# Minibinder mutations against a Nocardia ESAT-6-like protein

The target is an ESAT-6-like protein from Nocardia.

Target sequence: MSSEFSVDLEHLDQIVSRLSGLAGFVADHLDEIDDRVATLHGTGWESVAAQAYTDAHRQWATGAREFVEGVREMSDAAKQAHARYTRAIELNSKMLGGA

Starting binder: SDSDEEIAEELKEVMEDHQDIIDLIEEKIAEKKKNRKDIDSDDLDDIKDEFLKANKKTFSGLKKMPKIDDLDTMKLIKKTFKELKEIIEDLFDL

In silico complex, binder last:
């Protein structure tokens, strides 16, 4: 379990955890901003400028959601890399160990 | 205004980091294809494509955010890409 191979897989697990944590941190921060903007909108700013601001905020909220999803997809990619490395090492161990 | 110029500069740096992440993923996968005979080249291509797809999605989200945001939100995005770059470097040094 202290082989070079075992250390690589442990690092991939740590990377997945770091990416998931980053995504959560960014999501929480962006949610706080989103809530603050929603509060301002509800205070009766009923002009054309207020409507333009609301439309821009919707675009921002969409982009923020996509950004967080992208970071989470990197965590998923790291999980897939872990699975592929594990499978490759298992296959190579069968080939080399038999010889 | 001064705020708009600062946001534009921060966005430029984020776009450079985004491209650096792309280059890093491609470079490291090419190195692993050359140096790691124990991992199939098709599996390495799949890993590359999955990370590039995820990075493209973060960039798509980023492109929608700077138009309404103040400098503080842009600094959060910049910090996020810097951390992603460091994490990706650590990932592929394995």
């Amino acid at each position: 379990m202290s082989s070079e191979f075992s250390v690589d897989l442990e690092h991939l697990d740590q990377i997945v955890s770091r990416l998931s944590g980053l995504a959560g941190f960014v999501a929480d921060h962006l949610d706080e901003i989103d809530d603050r903007v929603a509060t301002l909108h509800g205070t009766g700013w009923e002009s054309v400028a207020a409507q333009a601001y609301t439309d821009a905020h919707r675009q921002w909220a969409t982009g923020a959601r996509e950004f967080v999803e992208g970071v989470r997809e990197m965590s998923d990619a790291a999980k897939q890399a872990h699975a592929r490395y594990t499978r490759a090492i298992e296959l190579n161990s069968k080939m080399l160990g038999g010889a | 205004s001064d705020s708009d110029e600062e946001i534009a500069e921060e966005l430029k740096e984020v776009m450079e980091d985004h491209q650096d992440i792309i280059d890093l993923i491609e470079e490291k996968i090419a190195e692993k294809k050359k140096n790691r005979k124990d991992i199939d080249s098709d599996d390495l291509d799949d890993i590359k494509d999955e990370f590039l797809k995820a990075n493209k999605k973060t960039f798509s989200g980023l492109k929608k955010m700077p138009k309404i945001d103040d400098l503080d939100t842009m600094k959060l995005i910049k910090k996020t890409f810097k951390e992603l770059k460091e994490i990706i470097e650590d990932l592929f040094d394995l």

All structures and binding changes described here are computational predictions, not experimental observations.

## Helices 2 and 3 of the binder

The binder mutant D43L/A54E/I87T is expected to hurt binding severely. In the starting design, D43 forms a salt bridge with target R84, A54 sits against target E73 and M74, and I87 rests on target I15, R18 and L19. The mutant cannot be placed reliably. Losing the charge pair, putting an acid beside target E73 and shrinking a hydrophobic contact could each contribute.

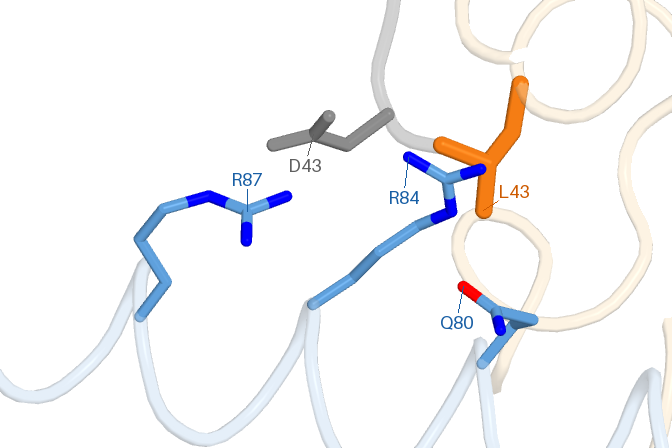
D43L overlaid on the starting pose near target Q80, R84 and R87, with the old side chain gray, the new one orange and target residues blue. In every panel, a dashed line is a polar contact in that particular model; the discussion ignores those that don't recur across predictions.

M65I/I87E is expected to hurt. Binder I65 keeps methionine's contacts with target W60, G63 and A64 but no longer reaches F67. Binder E87 gains a salt bridge with target R18 while leaving I15 and L19, and the charge pair may be poor compensation for that nonpolar packing. The starting design remains the current lead.

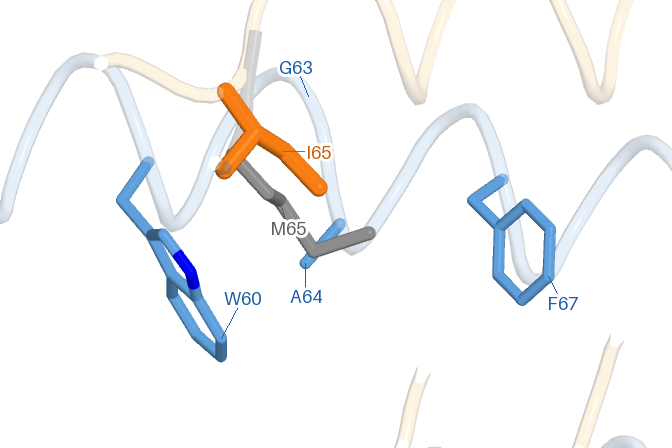
M65I with target W60, G63, A64 and F67.

I77L/I87Q should hurt considerably. Binder L77 retains target F67 and adds L22, but the pose shifts. Binder Q87 leaves target R18 and L19, lying against H11, L12 and I15 with a hydrogen bond to H11, and binder T80 loses target F67. A polar residue at 87 may hold helix 3 in place less well, although I77L could share the blame.

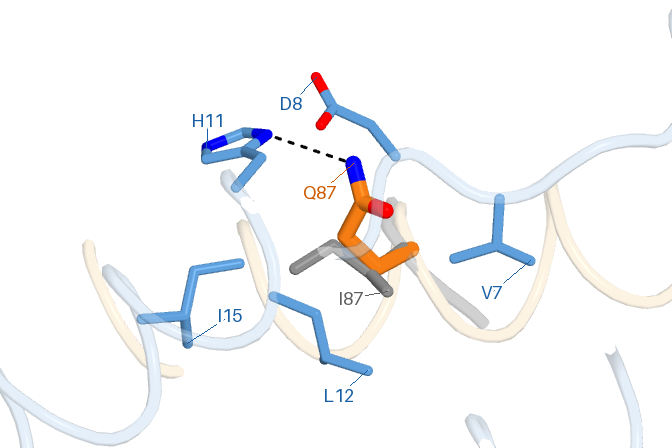
I87Q, with the old binder overlaid on the new pose, near target V7, D8, H11, L12 and I15.

A large expected loss also comes with I47D/A54Y/S60Y, for which no dependable pose emerges. Aspartate replaces a binder isoleucine that lay against target A81, R84 and Y85. Tyrosines replace the small A54, close to target E73 and M74, and S60, which hydrogen-bonded to target E66. A buried charge and crowding along helix 2 are both plausible causes.

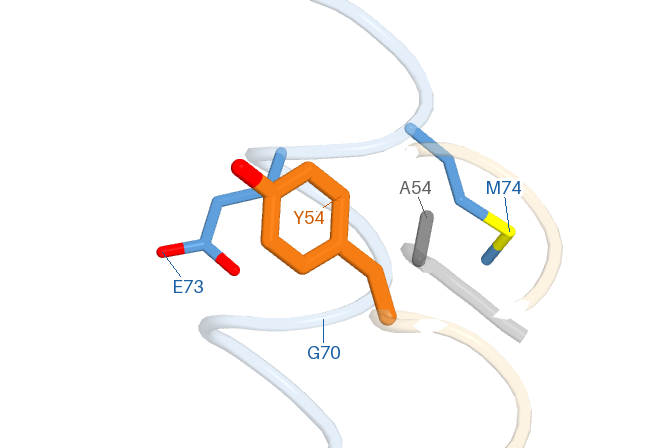
A54Y with target G70, E73 and M74.

## The patch around target W60 and the binder's tail

K57H/M65W/I68F is expected to hurt badly, and its position on the target is uncertain. Histidine probably cannot sustain the salt bridges from binder K57 to target E69 and E73. Binder M65 and I68 both lay against target W60, where two added aromatic rings may not fit.

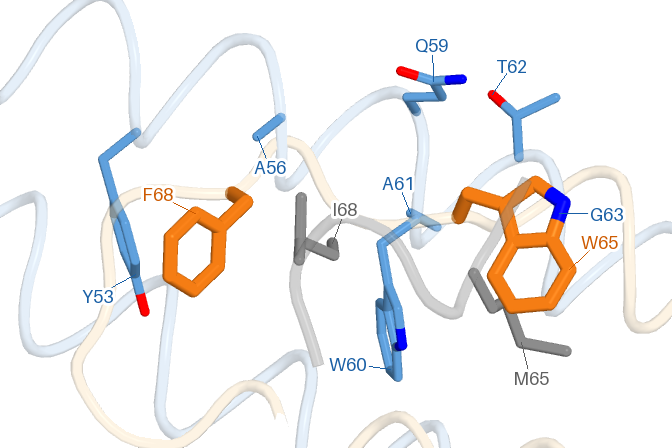
M65W and I68F overlaid on the starting pose near target Y53, A56, Q59 and W60.

M65I/P66L/I77V is expected to help and becomes the current lead. Binder I65 keeps target W60, G63, A64 and F67, V77 still meets target F67, and position 66 has no stable target contact before or after. Nearby, binder K64 gains target T62 and binder K67 gains target A56 and Q59, while binder K57 loses its salt bridge to target E73. Removing proline may let the end of helix 2 settle more favorably, but no mutant tests this alone.

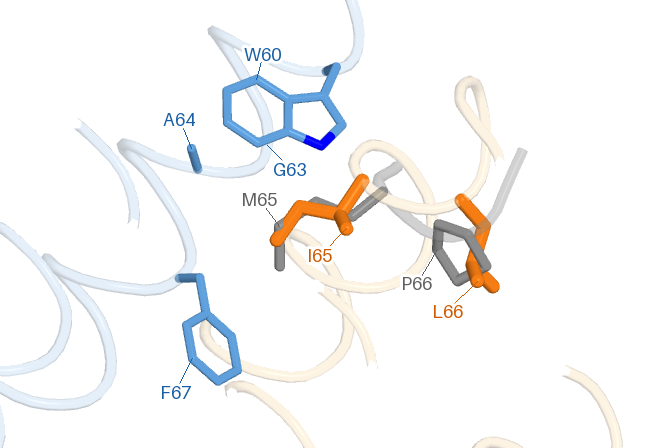
M65I and P66L with target W60, G63, A64 and F67.

I65M/L94V should help further and takes over as the current lead, retaining L66 and V77. The restored methionine keeps isoleucine's contacts and also reaches target L30. At the binder's tail, V94 gives up leucine's packing on target H11 and L12 and only grazes V7 and D8, while binder L91 loses target L12 and I15. Elsewhere, binder K32 and R36 form salt bridges with target D8, and binder D38 meets target F5. Methionine's reach, these new contacts or both may account for the gain.

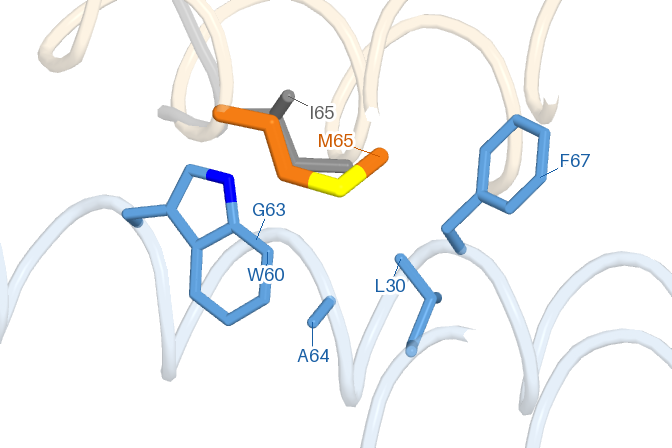
I65M with target L30, W60, G63, A64 and F67.

## The binder's loops and the end of helix 3

I87H/D90Y/F92K is expected to hurt greatly, with no trustworthy pose. In the current lead, I87 covers target I15, R18 and L19, D90 pairs with target R18, and F92 lies against target L12 and Y85. The mutations put polar side chains at two hydrophobic sites and remove the acid from the salt bridge, any of which might unseat this end of the binder.

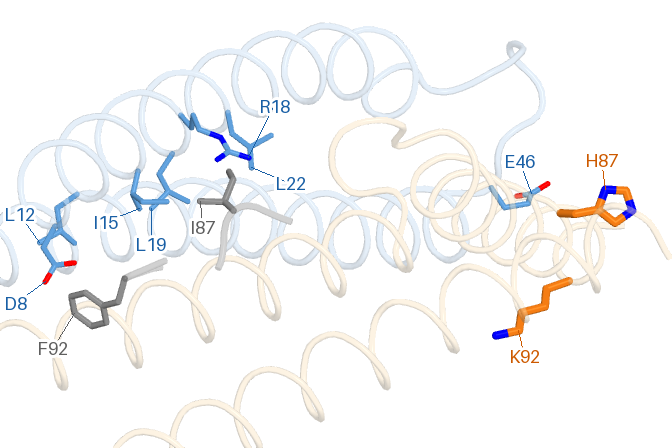
I87H and F92K overlaid on the current lead's pose near target L12, I15, R18 and L19.

For I68N/F92I, the expectation is that it hurts. Binder N68 keeps target A56 and W60 but loses Y53 and H57, and binder I92 makes no lasting contact where phenylalanine met target L12 and Y85. Both loop sites lose nonpolar coverage, which new contacts such as binder L91 with target I15 apparently do not offset.

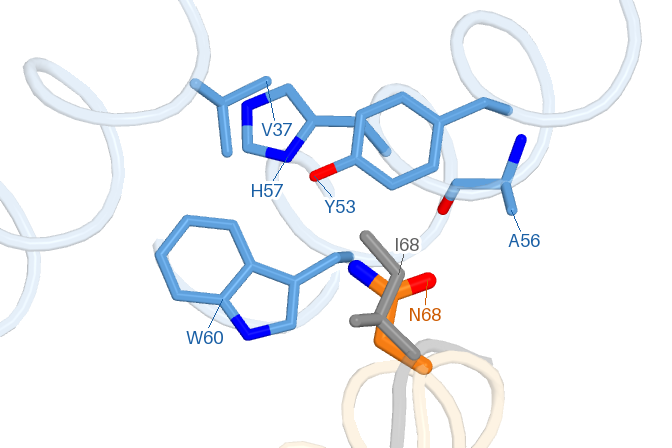
I68N with target V37, Y53, A56, H57 and W60.

M65I/I68F/D70N is likely to hurt a great deal. Binder I65 falls short of target L30, F68 loses target H57, and N70 only brushes target I33 in place of aspartate's salt bridge with target R36. The link between binder K32 and target D8 also disappears. Since I65 appeared in an earlier lead, the ring at 68 and the lost charge at 70 are the likelier causes.

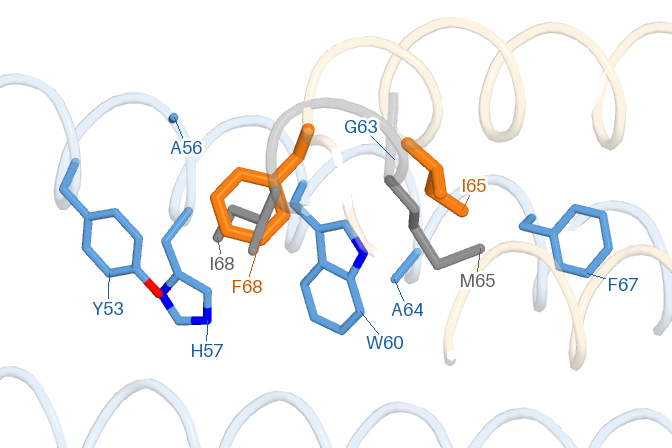
M65I and I68F with target Y53, A56, H57, W60 and F67.

I47L/I68N is expected to hurt as well. Binder N68 again loses target Y53 and H57. In helix 2, L47 keeps target A81 but trades R84 for Q80, and its neighbor D46 loses a salt bridge with target R84. The repeated pattern suggests that asparagine fills site 68 poorly, though it is never tested alone.

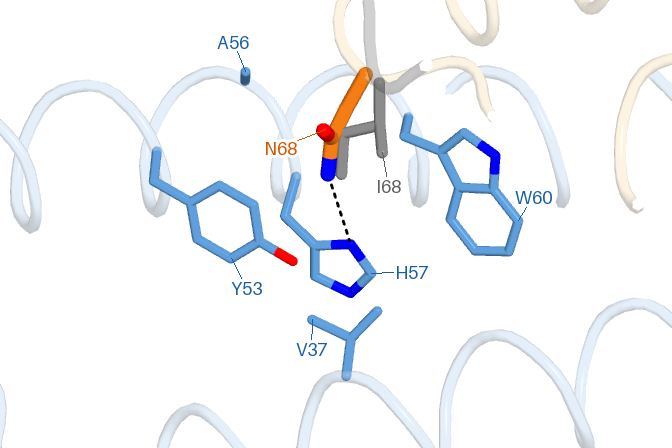
I68N with target V37, Y53, A56, H57 and W60.

## Along the helix faces and their edges

K64N/L84I/F92W is expected to make little difference, so the current lead stands. Binder N64 replaces a salt bridge to target E66 with a hydrogen bond, and I84 keeps target M74 but loses L22. Binder W92 preserves the contacts with target L12 and Y85 and adds D8, suggesting that another aromatic can serve here. Small gains and losses may also cancel.

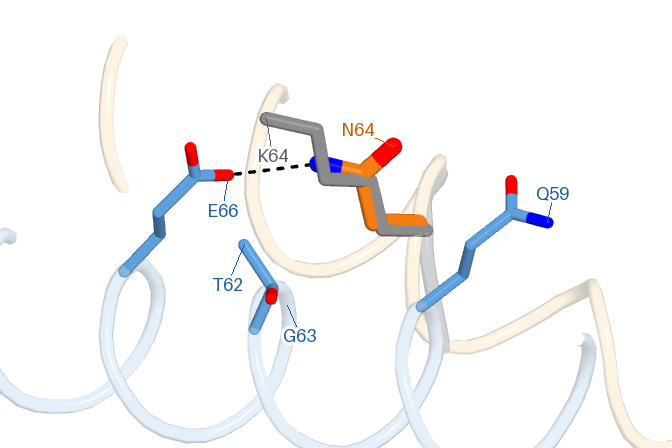
K64N with target Q59, T62, G63 and E66.

L84V/E86K should neither help nor hurt appreciably and is not carried forward. Like isoleucine, valine at binder position 84 holds target M74 without L22, so that contact seems dispensable. Binder position 86 only skims target R18 with either charge, which may explain why the reversal is tolerated.

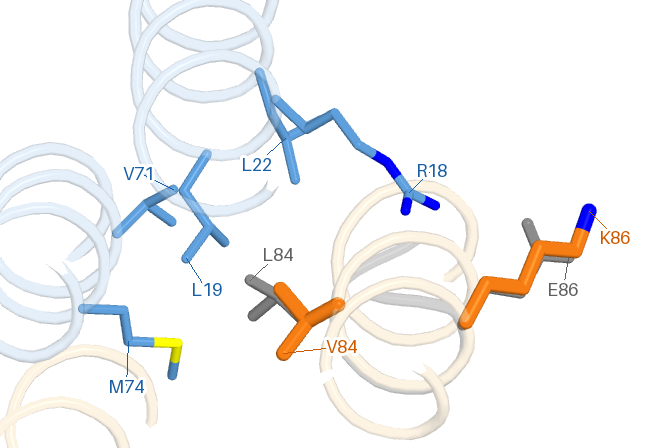
L84V and E86K with target R18, L19, L22, V71 and M74.

With K67E/D72N, expected binding is essentially unchanged, as is the current lead. Binder E67 lies against target A56 and Q59, as lysine did. Binder N72 keeps target I33 but loses the salt bridge to target R36, and binder D70 loses its bridge too. These charge pairs thus seem to add little, so the lost bridge alone is unlikely to explain the M65I/I68F/D70N result.

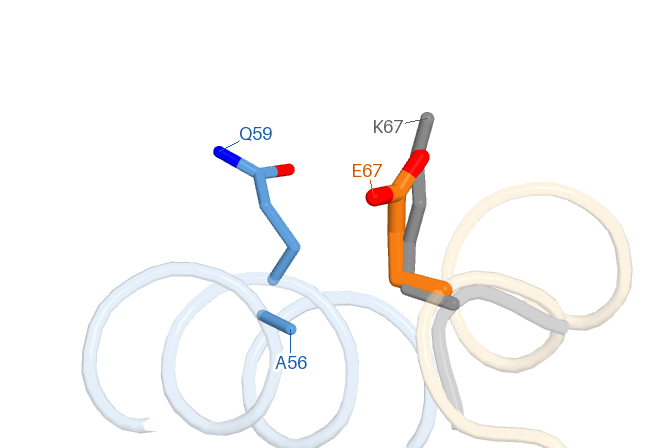
K67E with target A56 and Q59.

D46Y/N55M/T58V is also expected to be about neutral and is not adopted. Binder M55 still meets target M74, and V58, similar in shape to threonine, keeps target F67, G70 and V71. Binder Y46 lies against target Q80 and R84, but the salt bridges from binder positions 46 and 50 to target R84 are lost. Added nonpolar surface may balance that loss.

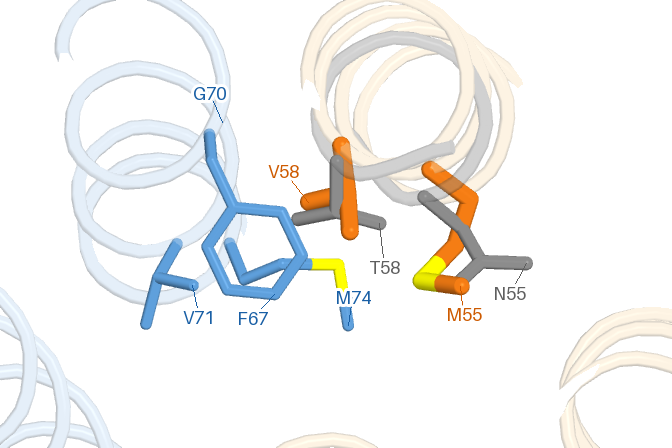
T58V and N55M with target F67, G70, V71 and M74.

D70F/L76Y is expected to hurt sharply. Binder F70 exchanges the salt bridge with target R36 for contacts with target V37, H57 and W60. Binder Y76 keeps target F25 and H29 but moves from L30 to I33. Farther away, binder K32 and R36 both lose their salt bridges to target D8, so the larger rings may alter how the whole binder sits.

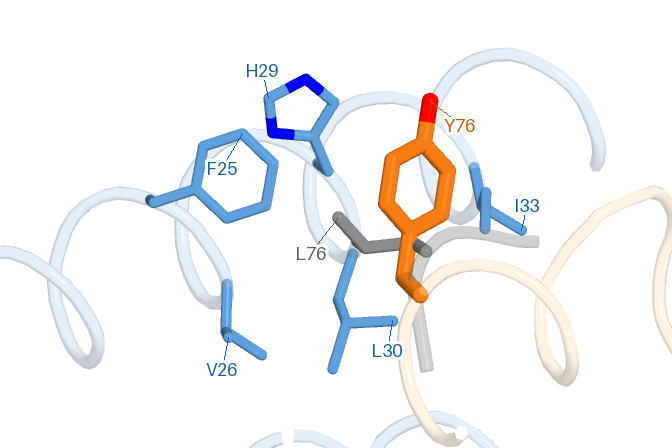
L76Y with target F25, V26, H29, L30 and I33.

## What the target wants from a binder

The best design is the lead obtained with I65M/L94V, which differs from the start by P66L/I77V/L94V. It is predicted to bind far better than the start, with a confidently modelled interface.

Final binder: SDSDEEIAEELKEVMEDHQDIIDLIEEKIAEKKKNRKDIDSDDLDDIKDEFLKANKKTFSGLKKMLKIDDLDTMKLVKKTFKELKEIIEDLFDV

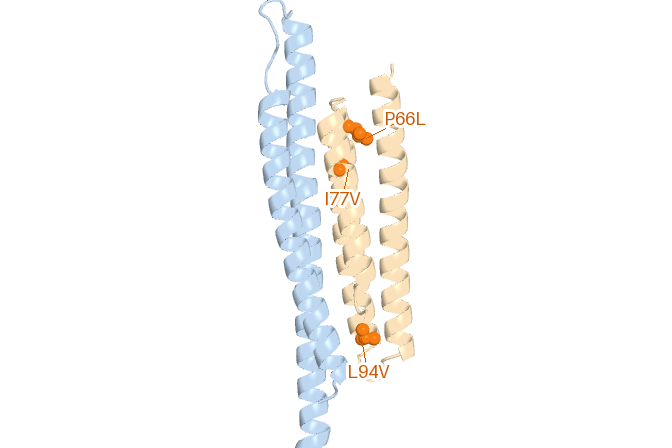
The whole final complex, with the target pale blue, the binder pale orange and side chains that differ from the start as orange spheres.

Because mutations were made in groups, preferences at single positions are inferences. The predictions favor a nonpolar core of moderately sized side chains: binder M65 and I68 around target W60, L76 against target F25 and L30, V77 on target F67, and I87 on target I15 and L19. They also favor I47 and a small residue at 54 along helix 2, and an aromatic at 92 against target L12 and Y85. The leads that improve on the start both have leucine rather than proline at 66.

Around this core, the favored design pairs binder K32 and R36 with target D8, binder K57 with target E69 and E73, and binder acids with target R18 and R84. Binder positions 46, 55, 58, 64, 67, 72, 84 and 86 appear tolerant of the substitutions tried. The predictions argue against polar or charged residues at binder positions 47, 68, 87 and 92, and against aromatic rings at 54, 65, 68, 70 and 76, since every mutant carrying one of these is expected to hurt binding.